# Replacements in a nanobody against a DUF2262 domain-containing protein

The target is a DUF2262 domain-containing protein from an unclassified Clostridium.

Target sequence: MLNDLKYFADNTWNQALNIDNKIVEITIQGTKEAPAELYLHLAEKVISDVDNYLYKAQKQLDTWNLAQSCTPQISSFYFGDYGYGNGKDMNGGFTVSFSDSDQHTMHTVKFDMHNIPIGYEMWFA

Starting nanobody, with residues counted sequentially along the chain: QVQLQESGGGLVQPGGSLRLSCAASGTTVSQTILGWYRQAPGKERELVASILISGATGYAESVEGRFTISRDNVKNTLYLQMNSLKPEDTAMYYCRDEVTDSWGQGTQVTVSS

The predicted pose of the binder on its target:
Amino acid sequence: MLNDLKYFADNTWNQALNIDNKIVEITIQGTKEAPAELYLHLAEKVISDVDNYLYKAQKQLDTWNLAQSCTPQISSFYFGDYGYGNGKDMNGGFTVSFSDSDQHTMHTVKFDMHNIPIGYEMWFA
Amino acid sequence: QVQLQESGGGLVQPGGSLRLSCAASGTTVSQTILGWYRQAPGKERELVASILISGATGYAESVEGRFTISRDNVKNTLYLQMNSLKPEDTAMYYCRDEVTDSWGQGTQVTVSS
């Protein structure tokens, strides 16, 4: 499924897919030579079941009484290490980012290596 | 459906600046992956800069530090700010929607002493 990954920047590799009329952007941590195999395998598993993870992300936002849930037509997945606060806590896994229906708010839900949602960020566009 | 129209090219002296614009319709610039490409005579088209849905930006090594990609969601327009231009930047510049594989018609940039 991820057969057209191209080097993007900052040791990451990128591809976009159209899955059931949904645009899914995929970014994978690696080196300048290749995506990291750990994160490539995680990405292939997660993206093969992308609706499940979009649903889990939206359900987690509903649990936190955050923005309207609807299936996003556009989402961005990042597979790699991500840090918290002062950068001392680092988790591997992936993040899912999407706008709410009014397109003014960006939501990012963070998942660990066991595909459990463990964190959240919100940005106003 | 997707239509992209570049503008802002022209003739400029080395060291000068230009800002290219790409007006989009049939797509929303904040909800797709967009890129600027260029093609010099006798060369293959090459990626110059791109911006992801997340807003992350990437640049070819030859232009990093000199060019800046950005987008304006209100005007639904993609930009390329080009500073410190060199003769080797002379090319036809195109914008592309990476998700739909849609291209604009191009705008010529000529850097000449």
């Amino acid at each position: 499924m991820l057969n057209d990954l191209k080097y993007f920047a900052d040791n990451t590799w990128n591809q976009a897919l159209n899955i059931d009329n949904k645009i899914v952007e995929i970014t994978i941590q690696g080196t300048k030579e290749a995506p990291a195999e750990l994160y490539l395998h995680l990405a292939e598993k997660v993206i093969s079941d992308v609706d499940n993870y979009l649903y889990k992300a939206q359900k987690q936002l509903d649990t936190w009484n955050l923005a309207q849930s609807c299936t996003p037509q556009i989402s961005s997945f990042y597979f790699g290490d991500y840090g918290y606060g002062n950068g001392k806590d680092m988790n591997g896994g992936f993040t899912v980012s999407f706008s709410d229906s009014d397109q003014h708010t960006m939501h990012t839900v963070k998942f660990d290596m066991h595909n459990i949602p463990i964190g959240y960020e919100m940005w106003f566009a | 459906q997707v239509q992209l129209q570049e503008s802002g090219g022209g003739l400029v002296q080395p060291g000068g600046s230009l800002r290219l614009s790409c007006a989009a319709s049939g797509t929303t610039v904040s909800q797709t992956i967009l890129g600027w490409y260029r093609q010099a005579p006798g060369k293959e088209r090459e990626l110059v800069a791109s911006i992801l849905i997340s807003g992350a930006t990437g640049y070819a090594e030859s232009v990093e530090g000199r060019f800046t990609i950005s987008r304006d969601n209100v005007k639904n327009t993609l930009y390329l700010q080009m500073n410190s231009l060199k003769p080797e930047d002379t090319a036809m510049y195109y914008c592309r929607d990476e998700v739909t594989d849609s291209w604009g018609q191009g705008t010529q940039v000529t850097v000449s002493s």

Neither the structures nor the binding effects described here have been tested experimentally; all are model-based predictions.

1. Ile33 lies in the first binding loop of the nanobody. What does asparagine in place of Ile33 do to the starting sequence? Predicted binding is about unchanged, so the starting sequence remains the parent sequence. The replacement exchanges a greasy side chain for a polar one that can hydrogen-bond. However, the model finds no reliable placement for residue 33 on the target, either before or after, so there are no contacts from which to explain the result.

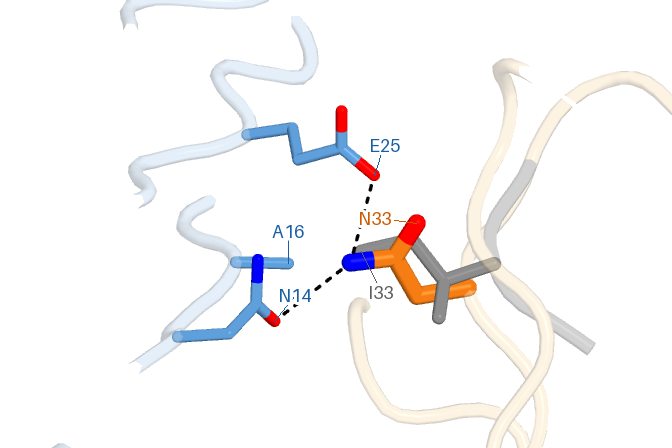
Asparagine in place of Ile33, with the old side chain in gray, the new one in orange and the target's Asn14, Ala16 and Glu25 in blue. Here and below, any dashes link polar atoms that lie close in one sampled model; the description keeps to bonds found in a majority of the models.

2. Ser50 opens the second binding loop. If tryptophan stands in place of Ser50 in the same parent sequence, how does the nanobody fare? It is expected to be a weaker binder, and the replacement is not kept. A small polar side chain has given way to the largest aromatic one. Again neither version has a dependable modelled position against the target, so the cause of the loss stays open.

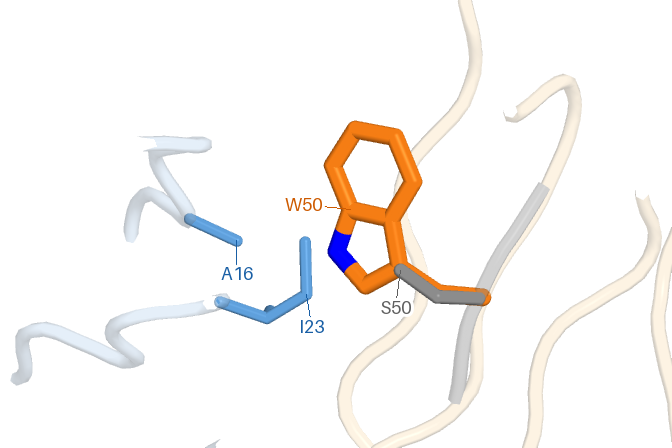
Tryptophan in place of Ser50, with the old binder laid onto the new pose and the target's Ala16 and Ile23 drawn.

3. Further along the second loop is Ile53. What follows from threonine in place of Ile53? The variant is predicted to bind more weakly, and the parent sequence stands. Threonine is similarly branched but smaller and more polar, so a loss of greasy surface is one possible reason. With no trustworthy contacts for either residue, that remains a guess from general chemistry.

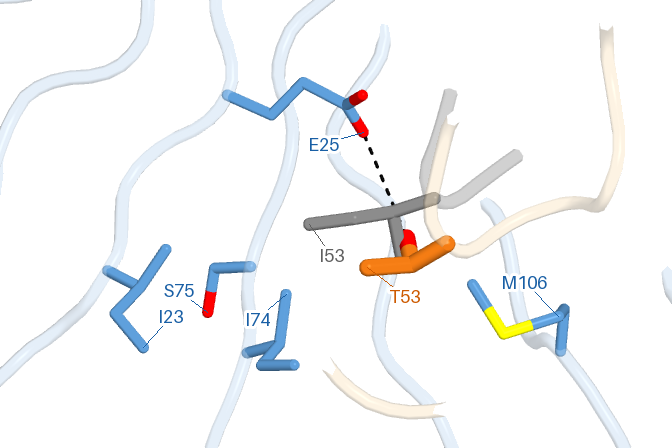
Threonine in place of Ile53, with the target's Ile23, Glu25, Ile74, Ser75 and Met106 drawn.

4. Four replacements now arrive together: arginine in place of Gln31 in the first loop, proline in place of Ala56 and serine in place of Gly58 in the second, and glutamate in place of Arg96 in the third. Is the combination an improvement? Yes, predicted binding is improved, and all four are carried forward into a new parent sequence. The model now places several of these residues. Arg31 lies against the target's Ile74, Pro56 rests on its Phe8, and Ser58 touches Phe8 while its side chain hydrogen-bonds to that residue's backbone. Glu96 makes no steady contact. The new contacts may account for the gain, but nothing here separates one replacement's share from another's.

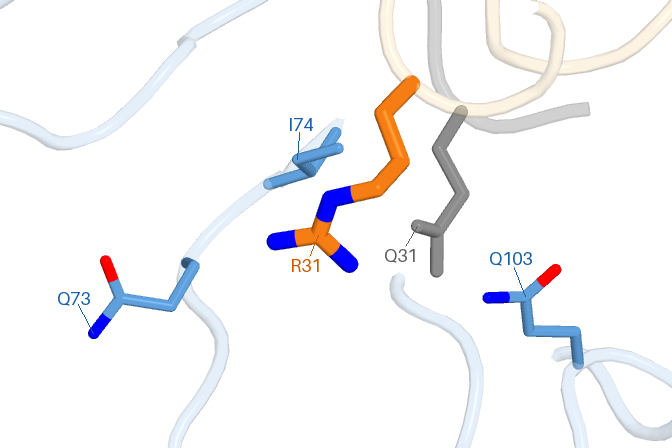
Arginine in place of Gln31, with the target's Gln73, Ile74 and Gln103 drawn.

5. Pro56 of the new parent sequence sits against the target's Phe8. Would isoleucine in place of Pro56, another greasy side chain, serve as well? It is predicted to bind more weakly, so proline stays. The contact with Phe8 is no longer placed with confidence. Since both side chains are nonpolar, greasiness alone does not seem to be enough at this position; the contacts do not show what proline adds.

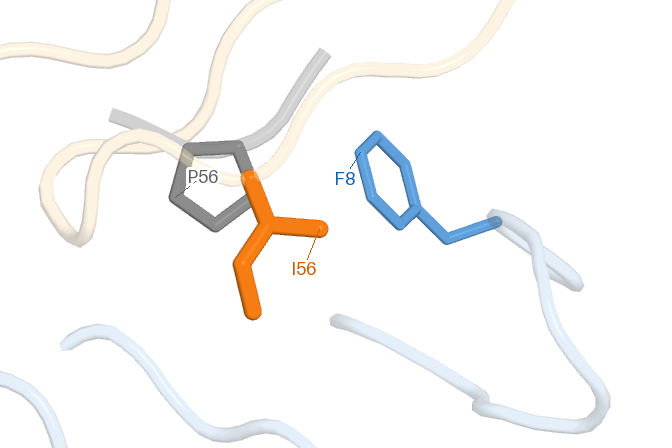
Isoleucine in place of Pro56, with the target's Phe8 drawn.

6. Consider lysine in place of Arg31, alanine in place of Ser50, asparagine in place of Ser54 and aspartate in place of Ser58, all at once. What is the result? A large predicted loss, and none of the four is retained. In the parent sequence, Arg31 lies on the target's Ile74, Ser50 only grazes Phe8, Ser54 hydrogen-bonds to Glu25 through both its backbone and its side chain, and Ser58 holds Phe8. None of these contacts is placed reliably in the variant. Lysine preserves the positive charge while aspartate adds a negative one, but the damage cannot be assigned to either.

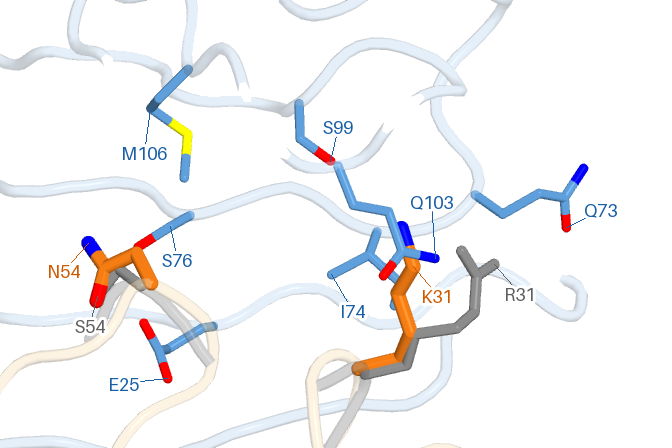
Asparagine in place of Ser54 and lysine in place of Arg31, with the variant laid onto the earlier design's pose and the target's Glu25, Gln73, Ile74, Ser76, Ser99, Gln103 and Met106 drawn.

7. What if the side chains grow: leucine in place of Ser30, phenylalanine in place of both Ile33 and Leu52, and glutamine in place of Thr57? The variant is expected to be a far weaker binder, and the parent sequence is kept. There, Ile33 touches the target's Ala16 and Glu25, while Leu52 reaches Phe8, Asn14 and Glu25. Ser30 and Thr57 make only slight contacts, with Gln103 and with Phe8 and Ala9 respectively. All four lose their confident placement. Crowding from the added bulk is a plausible cause, though the four effects cannot be told apart.

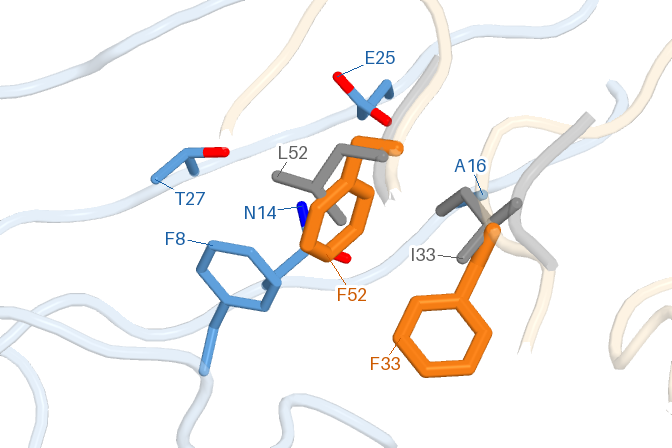
Phenylalanine in place of Leu52 and of Ile33, with the variant laid onto the earlier design's pose and the target's Phe8, Asn14, Ala16, Glu25 and Thr27 drawn.

8. Now the side chains shrink: asparagine in place of Arg31, valine in place of Ile53, alanine in place of Pro56 and glycine in place of Ser58. Does the interface tolerate it? Predicted binding is reduced, and the parent sequence is unchanged. Before the replacements, Arg31 lies on the target's Ile74, Ile53 touches Glu25 and Ile74 and hydrogen-bonds to Glu25 through its backbone, and Pro56 and Ser58 both meet Phe8. Afterward none of these contacts is dependable. Less contact surface probably contributes, but which replacement matters most is unknown.

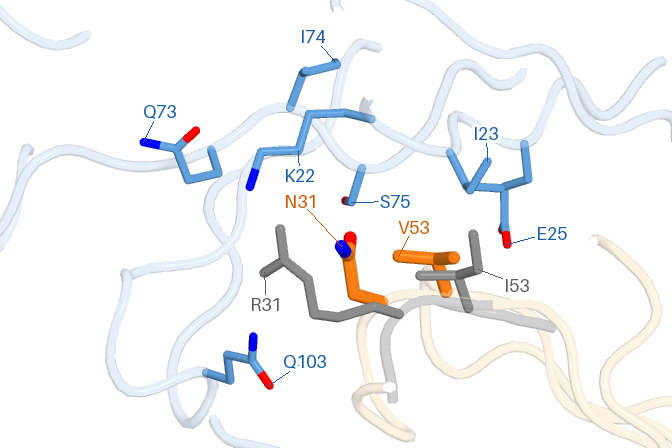
Valine in place of Ile53 and asparagine in place of Arg31, with the target's Lys22, Ile23, Glu25, Gln73, Ile74, Ser75 and Gln103 drawn.

9. Asparagine in place of Ile33 returns, this time in a parent sequence whose contacts are modelled. Is the answer the same as in the first step? No: the variant is predicted to bind far more tightly, and Asn33 is carried forward. Ile33 had touched the target's Ala16 and Glu25; Asn33 keeps Ala16 and hydrogen-bonds to Asn14. Elsewhere in the nanobody, Tyr37 gains a hydrogen bond to Lys6, Glu98 gains one to the backbone of Ala16, and Val99 comes to rest on Ala16. Ile53 gives up its backbone hydrogen bond to Glu25 and its contact with Ile74. The likely reason is that a polar side chain suits the polar Asn14 better than isoleucine does.

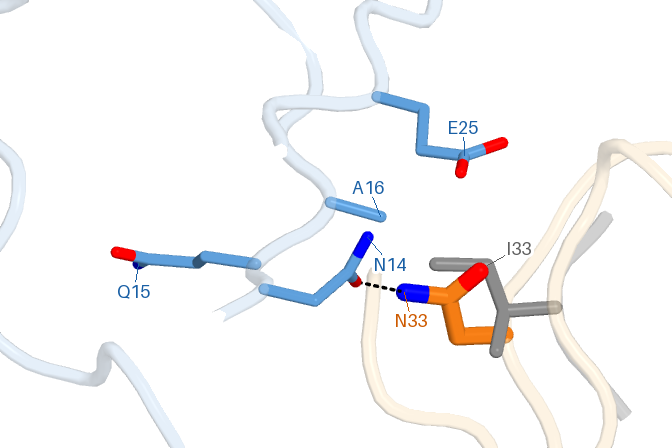
Asparagine in place of Ile33, with the target's Asn14, Gln15, Ala16 and Glu25 drawn.

10. Take phenylalanine in place of Arg31, methionine in place of Leu52, leucine in place of Ser58 and aspartate in place of Glu96. How does this set compare with the new parent sequence? It is predicted to bind much more weakly, and none of it is kept. The parent's Arg31 lies on the target's Ile23 and Ile74, Leu52 on Phe8 and Asn14, and Ser58 on Phe8, while Glu96 forms a salt bridge with Lys6. Confidence in all these contacts disappears. Aspartate has the same charge as glutamate but is shorter, so charge alone may not preserve the pairing; still, the four changes are inseparable.

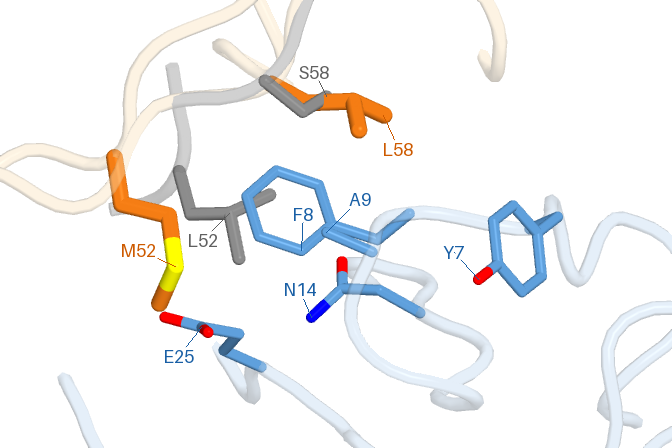
Methionine in place of Leu52 and leucine in place of Ser58, with the variant laid onto the earlier design's pose and the target's Tyr7, Phe8, Ala9, Asn14 and Glu25 drawn.

11. Can leucine in place of Ile53, a side chain of the same size and greasiness, do the same job? Not quite: predicted binding is reduced, and isoleucine remains. Leu53 still rests against the target's Glu25, as Ile53 did. What disappears is the neighboring Ser54's backbone hydrogen bond to Glu25. The different branching may disturb the loop locally, which would fit this loss.

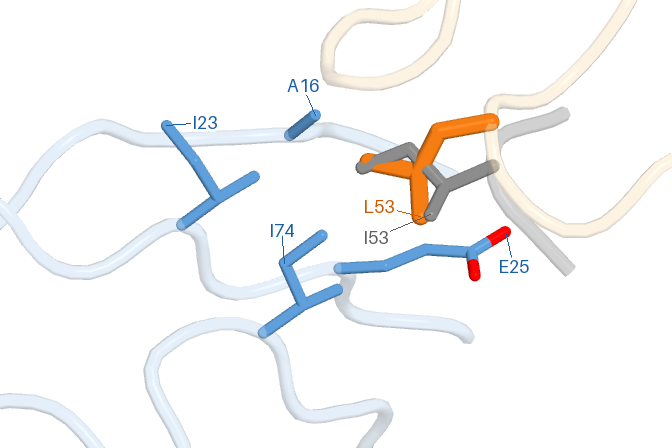
Leucine in place of Ile53, with the target's Ala16, Ile23, Glu25 and Ile74 drawn.

12. The reverse exchange can be tried next door. What does isoleucine in place of Leu52 do? It brings a large predicted loss, and Leu52 stays in the parent sequence. Leucine touches the target's Phe8 and Asn14; isoleucine has no confident placement there. The two side chains match in size and polarity, so the difference presumably lies in their shape.

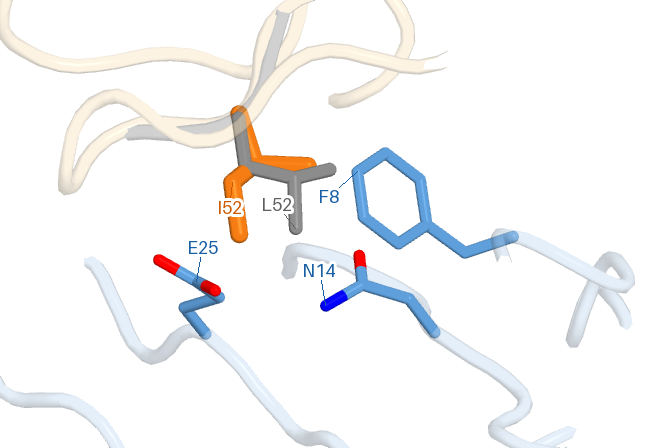
Isoleucine in place of Leu52, with the variant laid onto the earlier design's pose and the target's Phe8, Asn14 and Glu25 drawn.

13. Ser58 sits beside the target's Phe8. Does tryptophan in place of Ser58 profit from an aromatic neighbor? The variant is expected to be a far weaker binder, and it is dropped. Yet Trp58 still touches Phe8 and still hydrogen-bonds to its backbone, and the nanobody's Val99 even gains a contact with the target's Leu17. The listed contacts therefore do not explain the loss; the bulk of tryptophan may carry a cost they do not show.

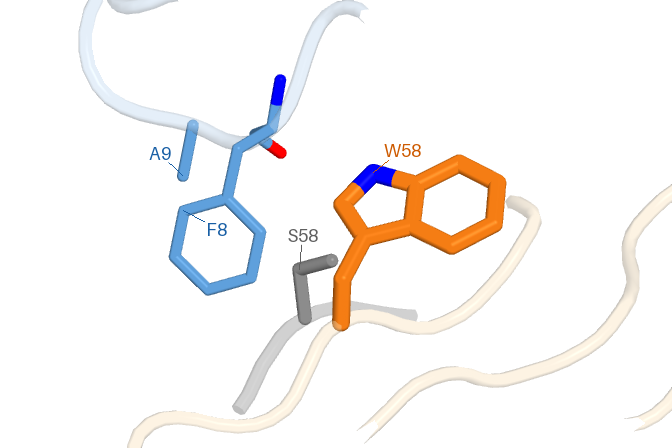
Tryptophan in place of Ser58, with the target's Phe8 and Ala9 drawn.

14. How much does one carbon matter when valine stands in place of Ile53? A great deal, by this prediction: binding is expected to be far weaker, and isoleucine is kept. Ile53 rests on the target's Glu25, whereas Val53 has no reliable position. Valine is nonpolar and branched like isoleucine but smaller, so it probably falls short of the surface that isoleucine covers.

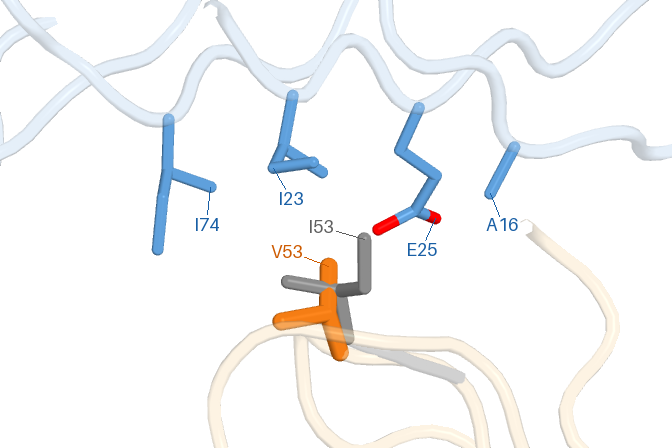
Valine in place of Ile53, with the variant laid onto the earlier design's pose and the target's Ala16, Ile23, Glu25 and Ile74 drawn.

15. The next set is valine in place of Ser54, aspartate in place of Pro56, glycine in place of Ser58 and threonine in place of Val99. What becomes of the interface? Predicted binding is greatly reduced, and the parent sequence survives intact. It has Ser54 hydrogen-bonded to the target's Glu25 through backbone and side chain, Pro56 and Ser58 on Phe8, and Val99 on Ala16. None of these is placed confidently afterward. Valine's side chain cannot hydrogen-bond to Glu25, which may be part of the problem, but the set does not isolate it.

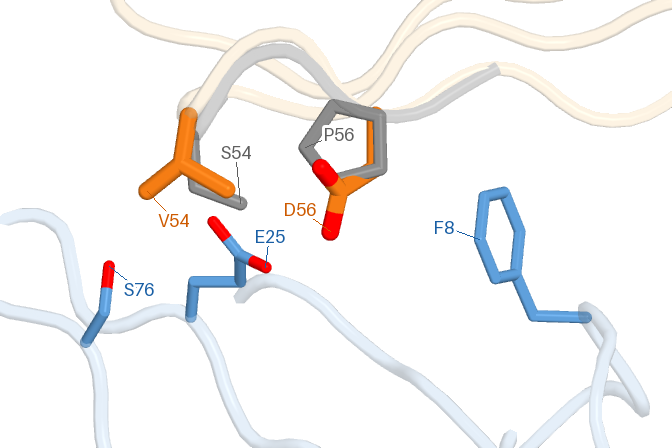
Valine in place of Ser54 and aspartate in place of Pro56, with the variant laid onto the earlier design's pose and the target's Phe8, Glu25 and Ser76 drawn.

16. What happens with phenylalanine in place of Asn33, alanine in place of Ser50, aspartate in place of Ser58 and aspartate in place of Glu98? The variant is predicted to be a much weaker binder, and nothing is carried forward. The parent's Asn33 hydrogen-bonds to the target's Asn14 and touches Ala16, Ser50 grazes Phe8, Ser58 holds Phe8, and Glu98 hydrogen-bonds to the backbone of Ala16. These contacts all lose their reliable placement. Phenylalanine cannot replace asparagine's side-chain hydrogen bond, a likely contributor among four that remain tangled together.

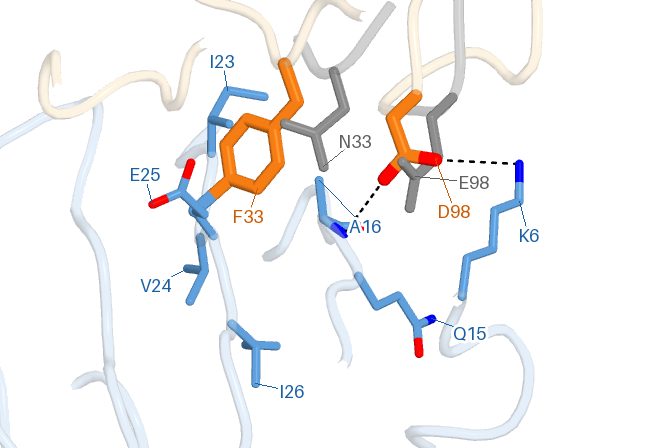
Phenylalanine in place of Asn33 and aspartate in place of Glu98, with the target's Lys6, Gln15, Ala16, Ile23, Val24, Glu25 and Ile26 drawn.

17. Alanine in place of Ser58 removes little more than a hydroxyl group. Is that hydroxyl needed? Apparently not: predicted binding is about the same, and serine stays in the parent sequence. Ala58 loses the hydrogen bond to the backbone of the target's Phe8 but keeps its contact with that residue. The hydrogen bond therefore seems to add little here, provided the side chain stays small.

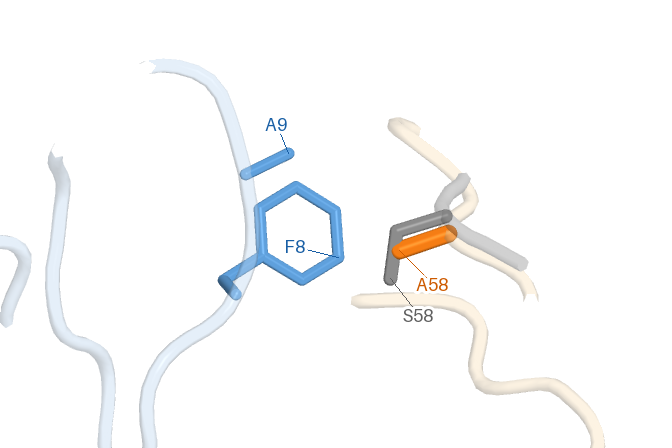
Alanine in place of Ser58, with the target's Phe8 and Ala9 drawn.

18. Tryptophan in place of Ser50 lowered predicted binding in the starting sequence. Does it do so again in the present parent sequence? This time it is predicted to bind more tightly, and Trp50 is carried forward. Ser50 merely grazes the target's Phe8, whereas Trp50 lies against Lys6, Phe8 and Asn14. The broad aromatic side chain probably gains by covering more of the target, including an aromatic partner in Phe8.

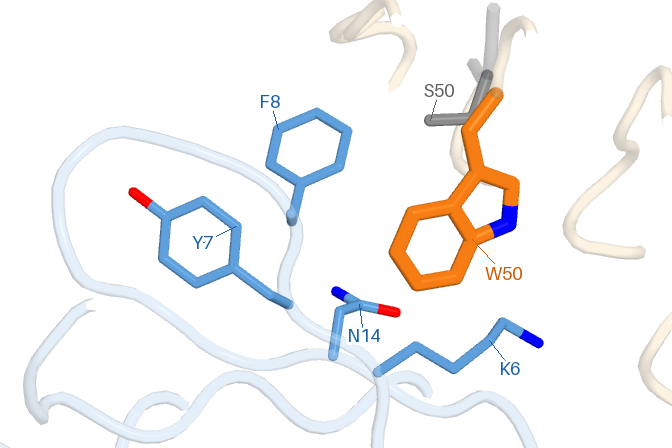
Tryptophan in place of Ser50, with the target's Lys6, Tyr7, Phe8 and Asn14 drawn.

The best sequence overall is the one from this last step. It differs from the start by Arg31, Asn33, Trp50, Pro56, Ser58 and Glu96, and it is predicted to bind far more tightly, through an interface modelled with moderate confidence.

Final sequence: QVQLQESGGGLVQPGGSLRLSCAASGTTVSRTNLGWYRQAPGKERELVAWILISGPTSYAESVEGRFTISRDNVKNTLYLQMNSLKPEDTAMYYCEDEVTDSWGQGTQVTVSS

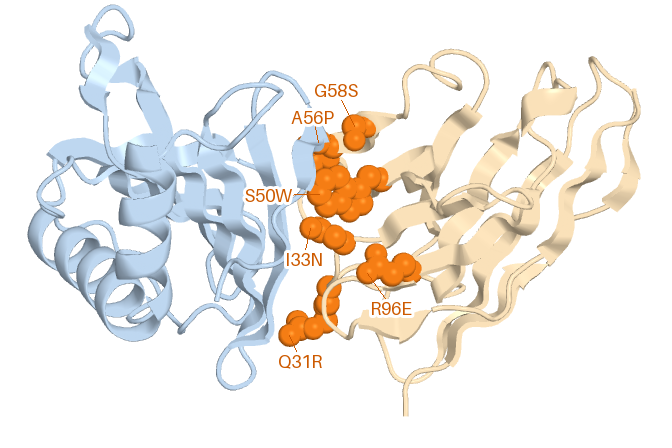
The whole final complex, with the target in pale blue, the nanobody in pale orange and the side chains that differ from the start shown as orange spheres.

What, then, does this target want from a binder? The predictions favor a second loop that covers Phe8 and its surroundings. Position 50 suits a broad aromatic side chain, but only once the rest of the interface is in place. Position 52 wants leucine specifically, since even isoleucine costs a great deal. Position 53 wants isoleucine against Glu25; leucine, valine and threonine all fall short, though threonine was tried only in the unplaced starting sequence. Proline is favored over isoleucine at position 56. Position 58 should stay small: alanine matches serine, while tryptophan is costly.

In the first loop, asparagine at position 33 can meet Asn14 and Ala16, and its benefit also depends on the surrounding sequence. Arginine at position 31 accompanies the better designs and lies on Ile74, but it was never tested alone.

Other positions call for more caution. Ser54 hydrogen-bonds to Glu25, Glu98 touches Gln15 and hydrogen-bonds to the backbone of Ala16, and Val99 rests on Ala16, Asn18 and Ile23. Keeping a small polar, an acidic and a greasy side chain there is sensible, yet their replacements failed only in groups. Glu96 can pair with Lys6, though that salt bridge is not among the final contacts.

The predictions advise against bulk at position 58, against swapping similar greasy side chains at 52 and 53 as if they were equivalent, and against judging a replacement for good from one parent sequence.